# Reshaping a nanobody against a RelE/ParE family toxin

The target is a type II toxin-antitoxin system RelE/ParE family toxin from Maricaulis sp., and the binder is a 112-residue nanobody. Every structure and binding effect described here is predicted by computation; none is measured in a lab.

Target sequence: MKLALSKRARADYKAIRAYSLKQFGLQQAAAYRERFETAFERLLAFPESGAPSDTVASGLRRLPVGRHCVFYPLTAGEVRIVAILHQRQLPDDV

Starting nanobody: EVQLVESGGGLVQAGGSLRLSCVASGITIEDSFMAWYRQPPGNERDWVATIVEDIKSYADSVKGRFTVSRDNAKNTLYLQMNSLEPEDTATYYCWDFQSAIWGQGTLVTVSS

In silico complex, binder last:
């Protein structure tokens, strides 16, 4: 089982780290990053742990991490994260 | 500033086809996480289709009839609608998840 971030997802993650550092300082930004790293390890062990996202993109699952959601397809042999969105970036019916 | 401008709507007979366009500015559409929604007259806005990376997803009501795609050179998202039915009558909106903005919409009317 392999975990990868798409180009978009890497940009999302970088922006989240920058915002967290600016808004909350180094210690809290590092703790928040650790929550993501723990979540990625969990997805490698249990790829089906995220919830379905049938009202946004059927075939994608989402896993909440803090105030963000990690989106990834169920694919044999790979967990490919395609986006990381803040809760406010989701339409009301998601 | 991010703008999404839909076009391509109009009046079409049942069984016909239309292609909707959503031209984006202020964002690069190539890696975007975007969707099409529609709002039938007097009803709530419903999910139609989503595209992220090379993954395309469709609501059951349009699966097999509609296709979402993008043209990176034109920075444009498309919705190809085939075998249109009167129930497809709605204002169609594109949505960009990253910027959390809607376009202004384009009206599609399907007559029997």
């Amino acid at each position: 089982m392999k975990l990868a971030l798409s180009k978009r997802a890497r940009a999302d993650y970088k922006a989240i780290r920058a915002y967290s550092l600016k808004q909350f300082g180094l210690q809290q930004a590092a703790a928040y990053r650790e929550r993501f790293e723990t979540a990625f390890e969990r997805l490698l062990a249990f790829p089906e742990s995220g919830a379905p996202s049938d009202t946004v993109a059927s075939g994608l699952r989402r896993l909440p991490v803090g105030r963000h959601c990690v989106f990834y397809p169920l694919t044999a042999g790979e967990v490919r994260i395609v986006a990381i969105l803040h809760q406010r970036q989701l339409p009301d019916d998601v | 500033e991010v703008q999404l401008v839909e076009s391509g709507g109009g009046l079409v007979q049942a069984g016909g086809s239309l292609r909707l366009s959503c031209v984006a500015s202020g964002i690069t559409i190539e890696d975007s996480f975007m969707a099409w929604y529609r709002q039938p007259p007097g009803n709530e806005r419903d999910w139609v289709a989503t595209i992220v990376e090379d993954i395309k997803s469709y609501a059951d009501s349009v699966k097999g009839r509609f296709t979402v795609s993008r043209d990176n050179a034109k920075n444009t998202l498309y919705l190809q609608m085939n075998s249109l039915e009167p129930e497809d009558t709605a204002t169609y909106y594109c949505w960009d998840f990253q910027s959390a903005i809607w376009g202004q919409g384009t009206l599609v009317t399907v007559s029997s």

Residues are numbered sequentially along each chain, without an antibody numbering scheme.

The starting nanobody uses all three CDR loops and part of its framework. In CDR1, F33 rests on the target's strand residues F71, A83 and L85. In CDR2, E53 forms a salt bridge with target R80, while T50 and S57 hydrogen-bond to the backbone of the target's 54–58 loop, as does framework W47. In CDR3, W95 and F97 lie against target P91, and Q98 reaches target R8.

Each mutant is built from, and compared with, the parent sequence: the best design up to that point. Substitutions are always in the nanobody.

## 1. V52→F + S57→N + A100→D

V52 packs against target V82, S57 lies on target A57 and S58 and hydrogen-bonds to the latter's backbone, and A100 grazes target R88 and Q89.

The predicted effect is strongly negative, and the model cannot place the mutant reliably. Phenylalanine may be too bulky beside V82, but any of the three substitutions could be responsible.

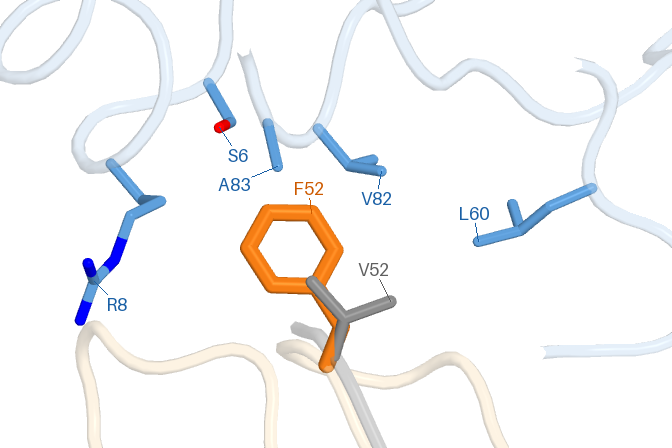
V52→F laid onto the parent's pose near target S6, V82 and A83, with the old side chain gray, the new one orange and target residues blue. Dashes in these pictures mark polar contacts in a single prediction; the text goes by what most predictions agree on, which may be fewer bonds.

## 2. T28→W + S32→Y + F33→L

These positions are all in CDR1. T28 and S32 only brush target R8, whereas F33 covers the hydrophobic patch of target F71, A83 and L85.

No dependable binding arrangement emerges, and the predicted effect is strongly negative. Leucine may fill the patch poorly, or the two new aromatic rings may crowd the loop.

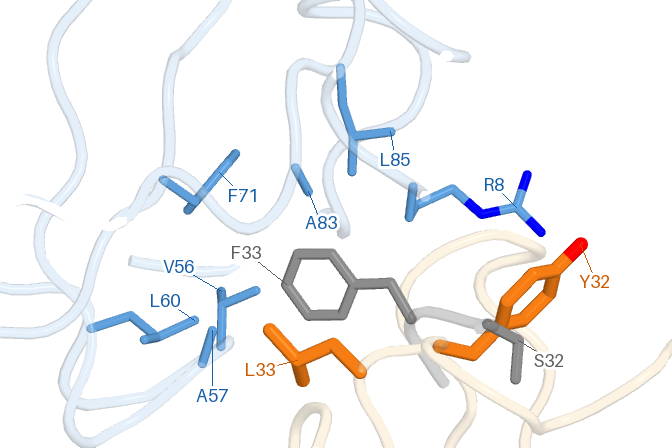
F33→L and S32→Y with target R8, F71, A83 and L85.

## 3. Q98→G

The side chain of Q98, in CDR3, hydrogen-bonds to target R8 and D12 and leans on R8. Its backbone bonds to target Q89.

Here the predicted effect is positive, and the mutant becomes the parent sequence. Glycine keeps only the backbone bond. Elsewhere, binder Y37 gains a hydrogen bond to the backbone of target T55, and binder A100 settles against target Q89. The salt bridge to target R80 passes from binder E53 to binder D54, and binder I55 leaves target L60. A smaller, more flexible residue may let the nanobody seat itself better, outweighing the lost hydrogen bonds.

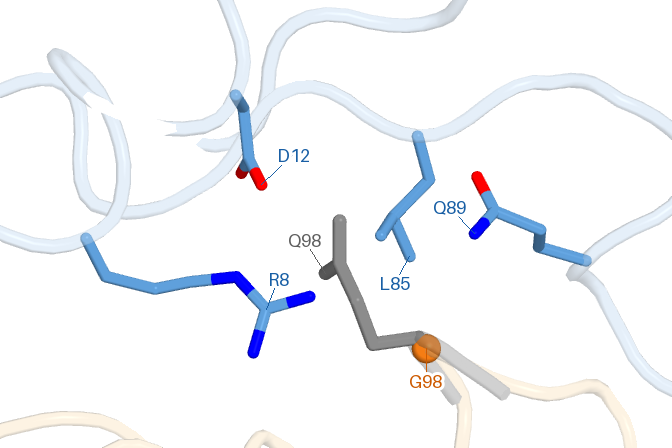
Q98→G with target R8, D12, L85 and Q89.

## 4. T28→D

T28, in CDR1, has no lasting contact with the target in the current parent.

The predicted effect is neutral, so threonine stays. Aspartate finds no partner either, which probably explains why the added charge matters so little. A new bond from the backbone of binder F97 to target Q89 brings no evident benefit.

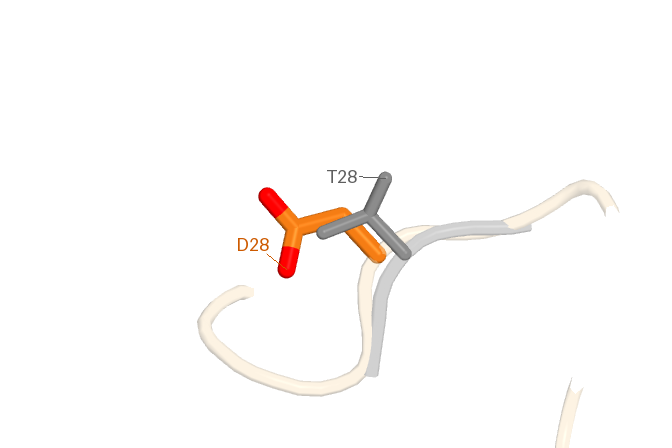
T28→D, with no target residue close enough to draw.

## 5. D31→Q + D54→I + F97→I

Binder D31 forms a salt bridge with target K7 and bonds to target R8 through its backbone. Binder D54 pairs with target R80, and F97 spans target V56, L85, L90 and P91.

Together, the three have a negative predicted effect. Q31 keeps the backbone bond and touches K7, but has no charge to pair with it. I54 loses hold of the target, although binder E53 takes over R80. I97 reaches only L85, and binder W102 comes off target P91. The lost K7 salt bridge and the thinner hydrophobic cover are both plausible causes.

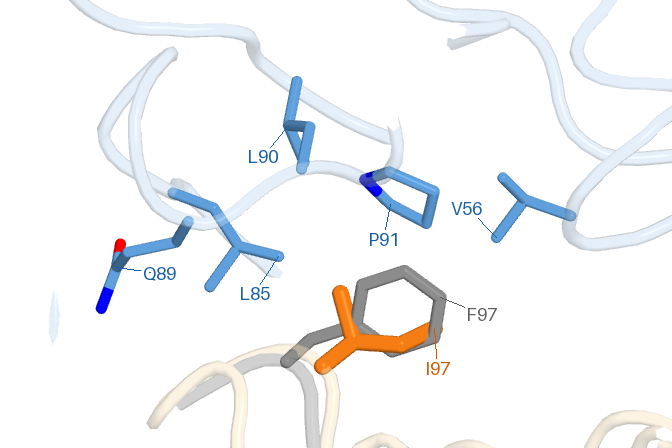
F97→I with target V56, L85, L90 and P91.

## 6. Y58→Q

Binder Y58, in CDR2, makes only glancing contact with target S58.

This substitution has a positive predicted effect and is carried forward. Glutamine is just as peripheral as tyrosine, so local contacts do not explain the gain. Farther away, binder Y37 now touches target V94 and the backbone of binder F97 bonds to target Q89, perhaps reflecting a small shift in seating.

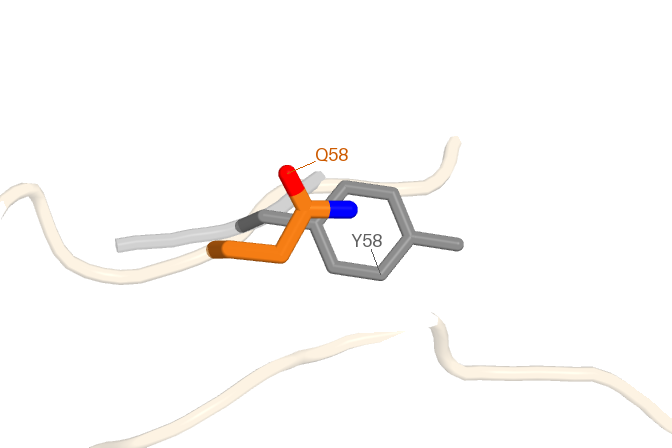
Y58→Q, with no target residue near enough to be shown.

## 7. I29→V

I29 is a CDR1 residue with no consistent target contact, and valine shortens it by one carbon.

The predicted effect is negligible, and the parent is kept. Valine also stays clear of the target, as expected for a conservative change away from the interface. Binder E44 no longer sits near the like-charged target D93, but this makes no apparent difference.

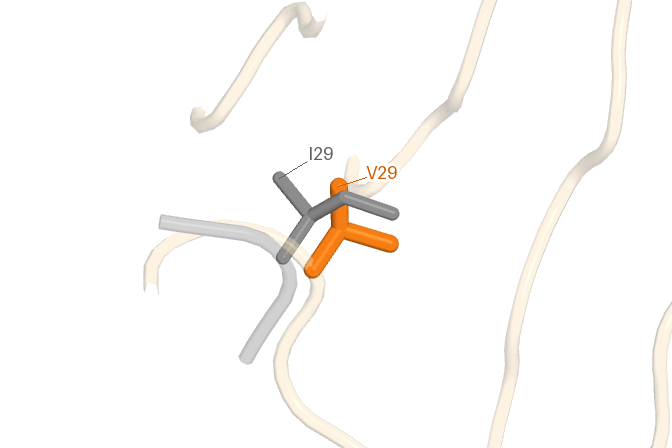
I29→V, drawn without target residues because none lies close by.

## 8. D31→W + F33→Y + S57→L

D31 holds target K7 by a salt bridge and target R8 by a backbone bond. F33 sits on target V56, F71, A83 and L85, while S57 hydrogen-bonds to the backbone of target S58.

The result is a strongly negative predicted effect, with no trustworthy model of the complex. The mutant removes a charge, brings a hydroxyl to a hydrophobic patch and takes one away from a polar site. Each could hurt, and their shares cannot be separated.

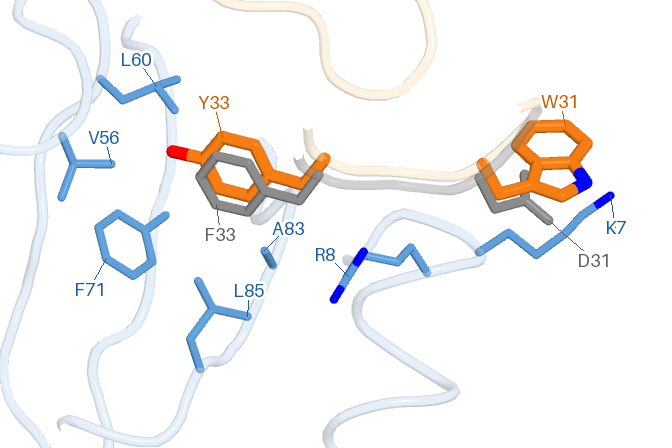
F33→Y and D31→W with target K7, R8, F71 and L85.

## 9. F97→Y

The ring of F97 lies across target V56, L85, L90 and P91, and its backbone bonds to target Q89. Tyrosine adds a hydroxyl to that ring.

On its own, this has a negative predicted effect. Y97 keeps all of those contacts, and binder T50 and S57 even add packing against target V56 and A57. The likely cost is the hydroxyl, which enters nonpolar surroundings without gaining a hydrogen bond to the target.

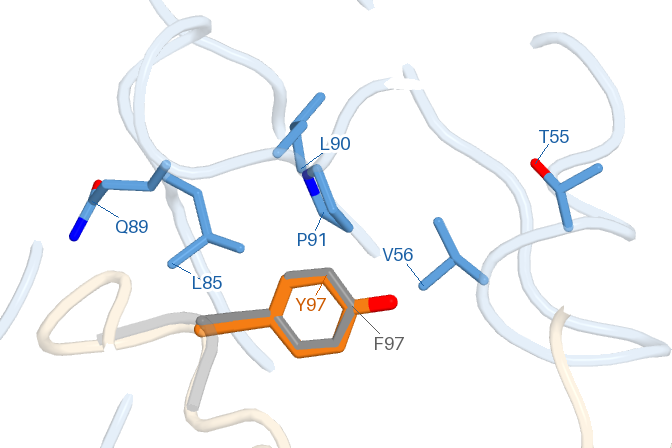
F97→Y with target V56, L85, Q89, L90 and P91.

## 10. S57→Q

Binder S57 rests against target S58 and hydrogen-bonds to its backbone.

The predicted effect is negative, so serine remains. Glutamine still touches S58, but the hydrogen bond is gone. Its polar group probably sits too far out to reach a backbone that a short hydroxyl side chain meets easily.

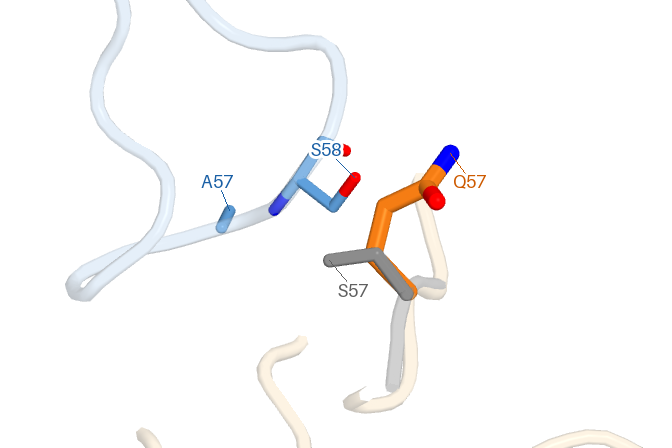
S57→Q beside target A57 and S58.

## 11. E53→D + D54→I + W95→L

E53 hydrogen-bonds to target S6 and packs against S6 and V82. Binder D54 holds the salt bridge to target R80, and W95 lies on target L90 and P91.

For this combination the predicted effect is positive, making it the new parent sequence. D53 gives up the hydrogen bond but keeps the packing and takes over R80, while I54 has no stable contact. L95 retains only P91. Binder F33 extends to target L60, though binder Y37 leaves P91 and binder F97 loses its bond to target Q89.

No single substitution can take the credit. Still, here and in mutant 5, an acid at 53 picks up R80 when the one at 54 goes, suggesting that one is enough.

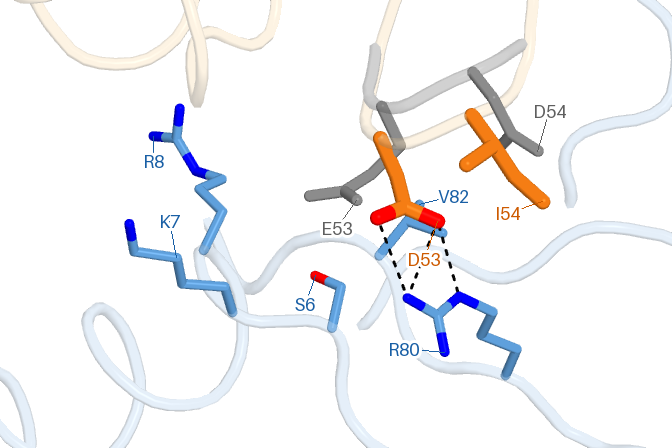
E53→D and D54→I with target S6, R80 and V82.

## 12. F33→Y + I55→F + S57→Q

F33 now contacts target V56, L60, F71, A83 and L85. I55 touches target P73, and S57 bonds to the backbone of target S58.

The predicted effect is strongly negative, and the nanobody's position is left uncertain. S57→Q was already unfavorable alone, but less so, which suggests an added cost from one or both new rings. F33→Y also appeared in mutant 8, making it a suspect without isolating it.

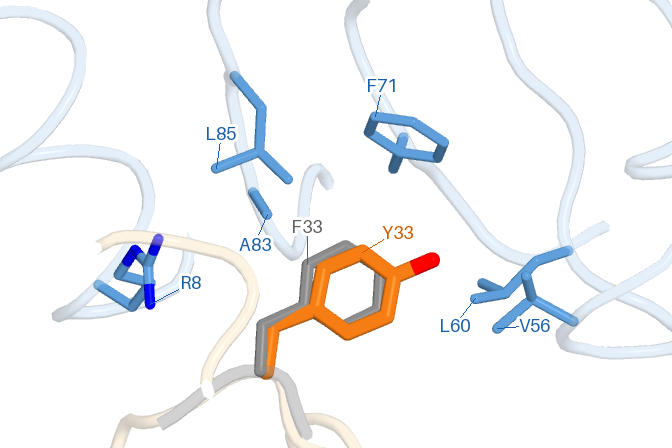
F33→Y among target V56, L60, F71, A83 and L85.

## 13. D31→S + F33→W + I55→L

In the parent, D31 pairs with target K7 and bonds to target R8, F33 occupies the hydrophobic patch, and I55 rests on target P73.

A large negative effect is predicted. S31 loses K7 and only skims R8, W33 touches the same residues as phenylalanine, and L55 moves from P73 to target L60. Binder Y37, A100 and W102 lose their contacts with target T55, Q89 and P91, respectively. The larger ring may unsettle the interface, and the missing salt bridge could add to that.

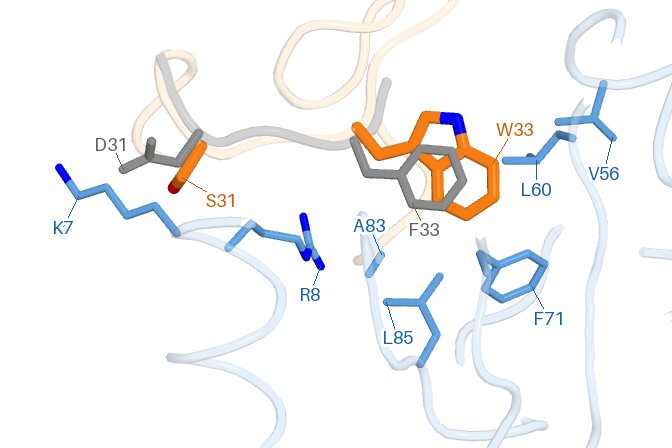
F33→W and D31→S with target K7, R8, L60, F71 and L85.

## 14. S32→A + K56→P + L95→W

S32 brushes target R8, K56 has no regular target contact, and L95 sits on target P91. The third substitution restores the starting residue.

The predicted effect is negative by a wide margin, though contacts at the three sites hardly change. Binder Y37 regains P91, but binder F33, D53 and A100 come away from target L60, S6 and Q89, respectively. Proline restricts the backbone and might distort CDR2, although the other substitutions cannot be ruled out.

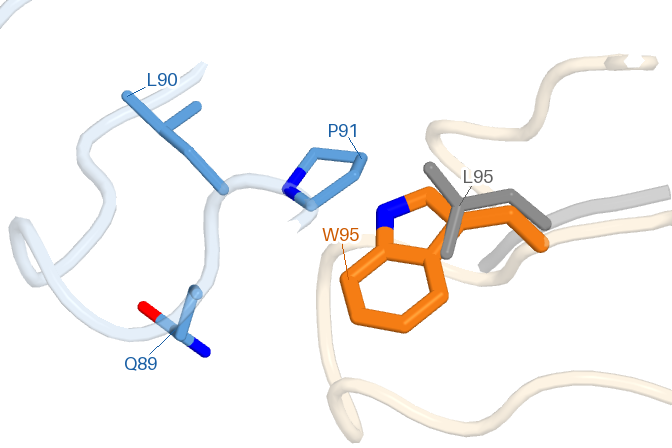
L95→W next to target Q89, L90 and P91.

## 15. F97→W

F97 currently packs against target V56, L85 and P91. Tryptophan offers a larger ring system.

Its predicted effect is negative. W97 keeps those partners and adds target L90 and V94, but binder W102 loses target P91. The extra bulk may displace neighboring parts of the interface, so touching more of the target need not mean fitting it better.

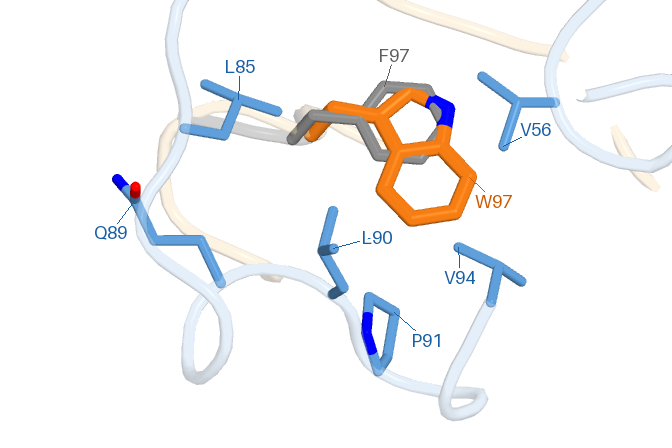
F97→W with target V56, L85, L90, P91 and V94.

## 16. F33→W

This substitution from mutant 13 now appears alone, replacing the ring that contacts target V56, L60, F71, A83 and L85.

The predicted effect is strongly negative. Tryptophan touches the same residues, while binder W102 again loses target P91. The contacts say little about so large a drop, but the patch plausibly fits phenylalanine too closely to take a bigger ring. This substitution could by itself account for much of mutant 13's result.

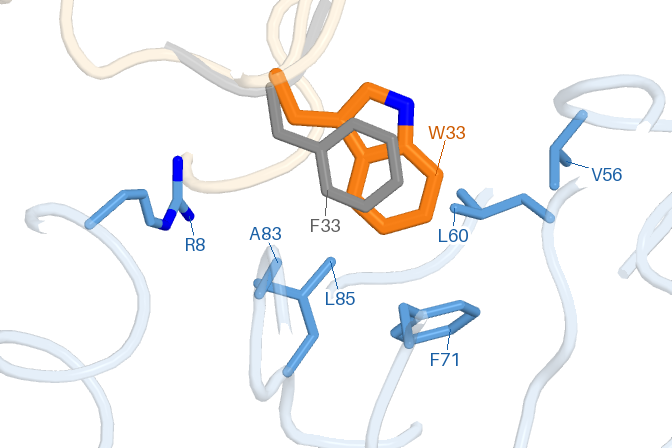
F33→W against target V56, L60, F71, A83 and L85.

## 17. F33→V

Valine puts a small, branched side chain where F33 covers the hydrophobic patch around target F71 and L85.

With a strongly negative predicted effect, this mutant yields no credible docking arrangement. Valine probably leaves much of the patch unfilled. Taken with the tryptophan result, this suggests that the site needs a particular size and shape as well as hydrophobicity.

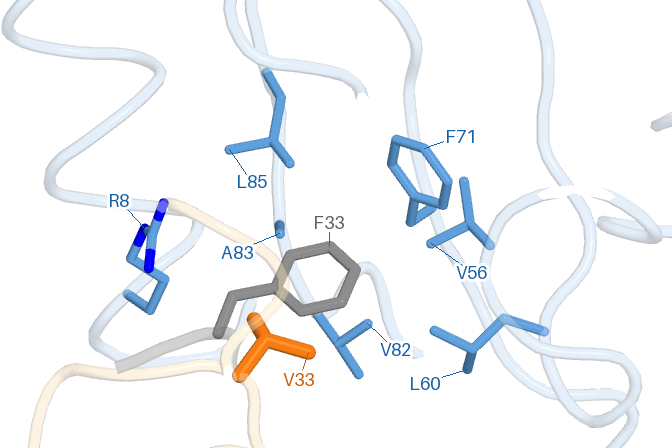
F33→V with target V56, L60, F71, A83 and L85.

## 18. S57→T

Binder S57 hydrogen-bonds to the backbone of target S58. Threonine keeps the hydroxyl and adds a methyl group.

The predicted effect is essentially nil, and the parent stands. T57 preserves the bond and packs against target A57 and S58. Binder F33 trades target L60 for R8, and binder A100 leaves target Q89. The contrast with glutamine suggests that a short reach to the backbone is what matters here.

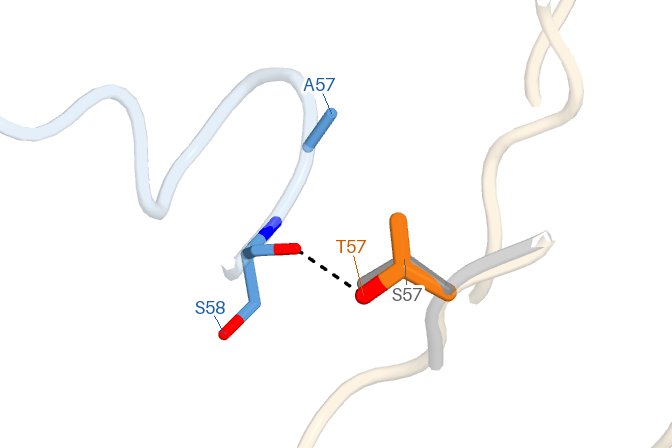
S57→T alongside target A57 and S58.

## The final design

The best design is mutant 11, which carries E53→D + D54→I + Y58→Q + W95→L + Q98→G relative to the start. It is predicted to be a far better binder than the starting nanobody, though confidence in its modelled interface is only moderate.

Final sequence: EVQLVESGGGLVQAGGSLRLSCVASGITIEDSFMAWYRQPPGNERDWVATIVDIIKSQADSVKGRFTVSRDNAKNTLYLQMNSLEPEDTATYYCLDFGSAIWGQGTLVTVSS

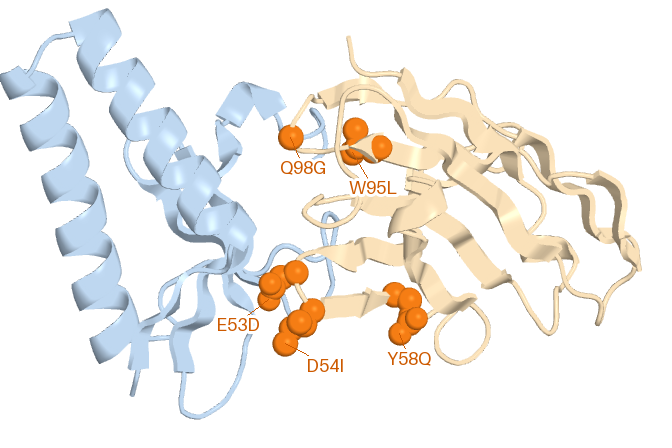
The final complex, with the target pale blue, the nanobody pale orange and the side chains that differ from the start as orange spheres.

## What this target wants

The predictions favor phenylalanine at two hydrophobic sites. Binder F33 covers target V56, L60, F71, A83 and L85, and every mutant that replaces it fares much worse. Binder F97 bridges target V56, L85 and P91, where both tyrosine and tryptophan are unfavorable. Binder L95 and W102 complete the cover of P91.

Along the target's 54–58 loop, the favored design bonds to the backbone through binder Y37, W47, T50 and S57. Position 57 suits a short hydroxyl side chain, either serine or threonine. It also places acids opposite positive charges, with binder D31 at target K7 and binder D53 at target R80, though neither is tested in isolation. Between and around these sites, binder V52 and I55 rest on target V82 and P73.

The predictions also prefer glycine to the starting glutamine at binder position 98, and glutamine to tyrosine at 58, while 28 and 29 tolerate the substitutions tried. They argue against resizing either phenylalanine, adding a hydroxyl to its ring, or putting a long side chain at 57.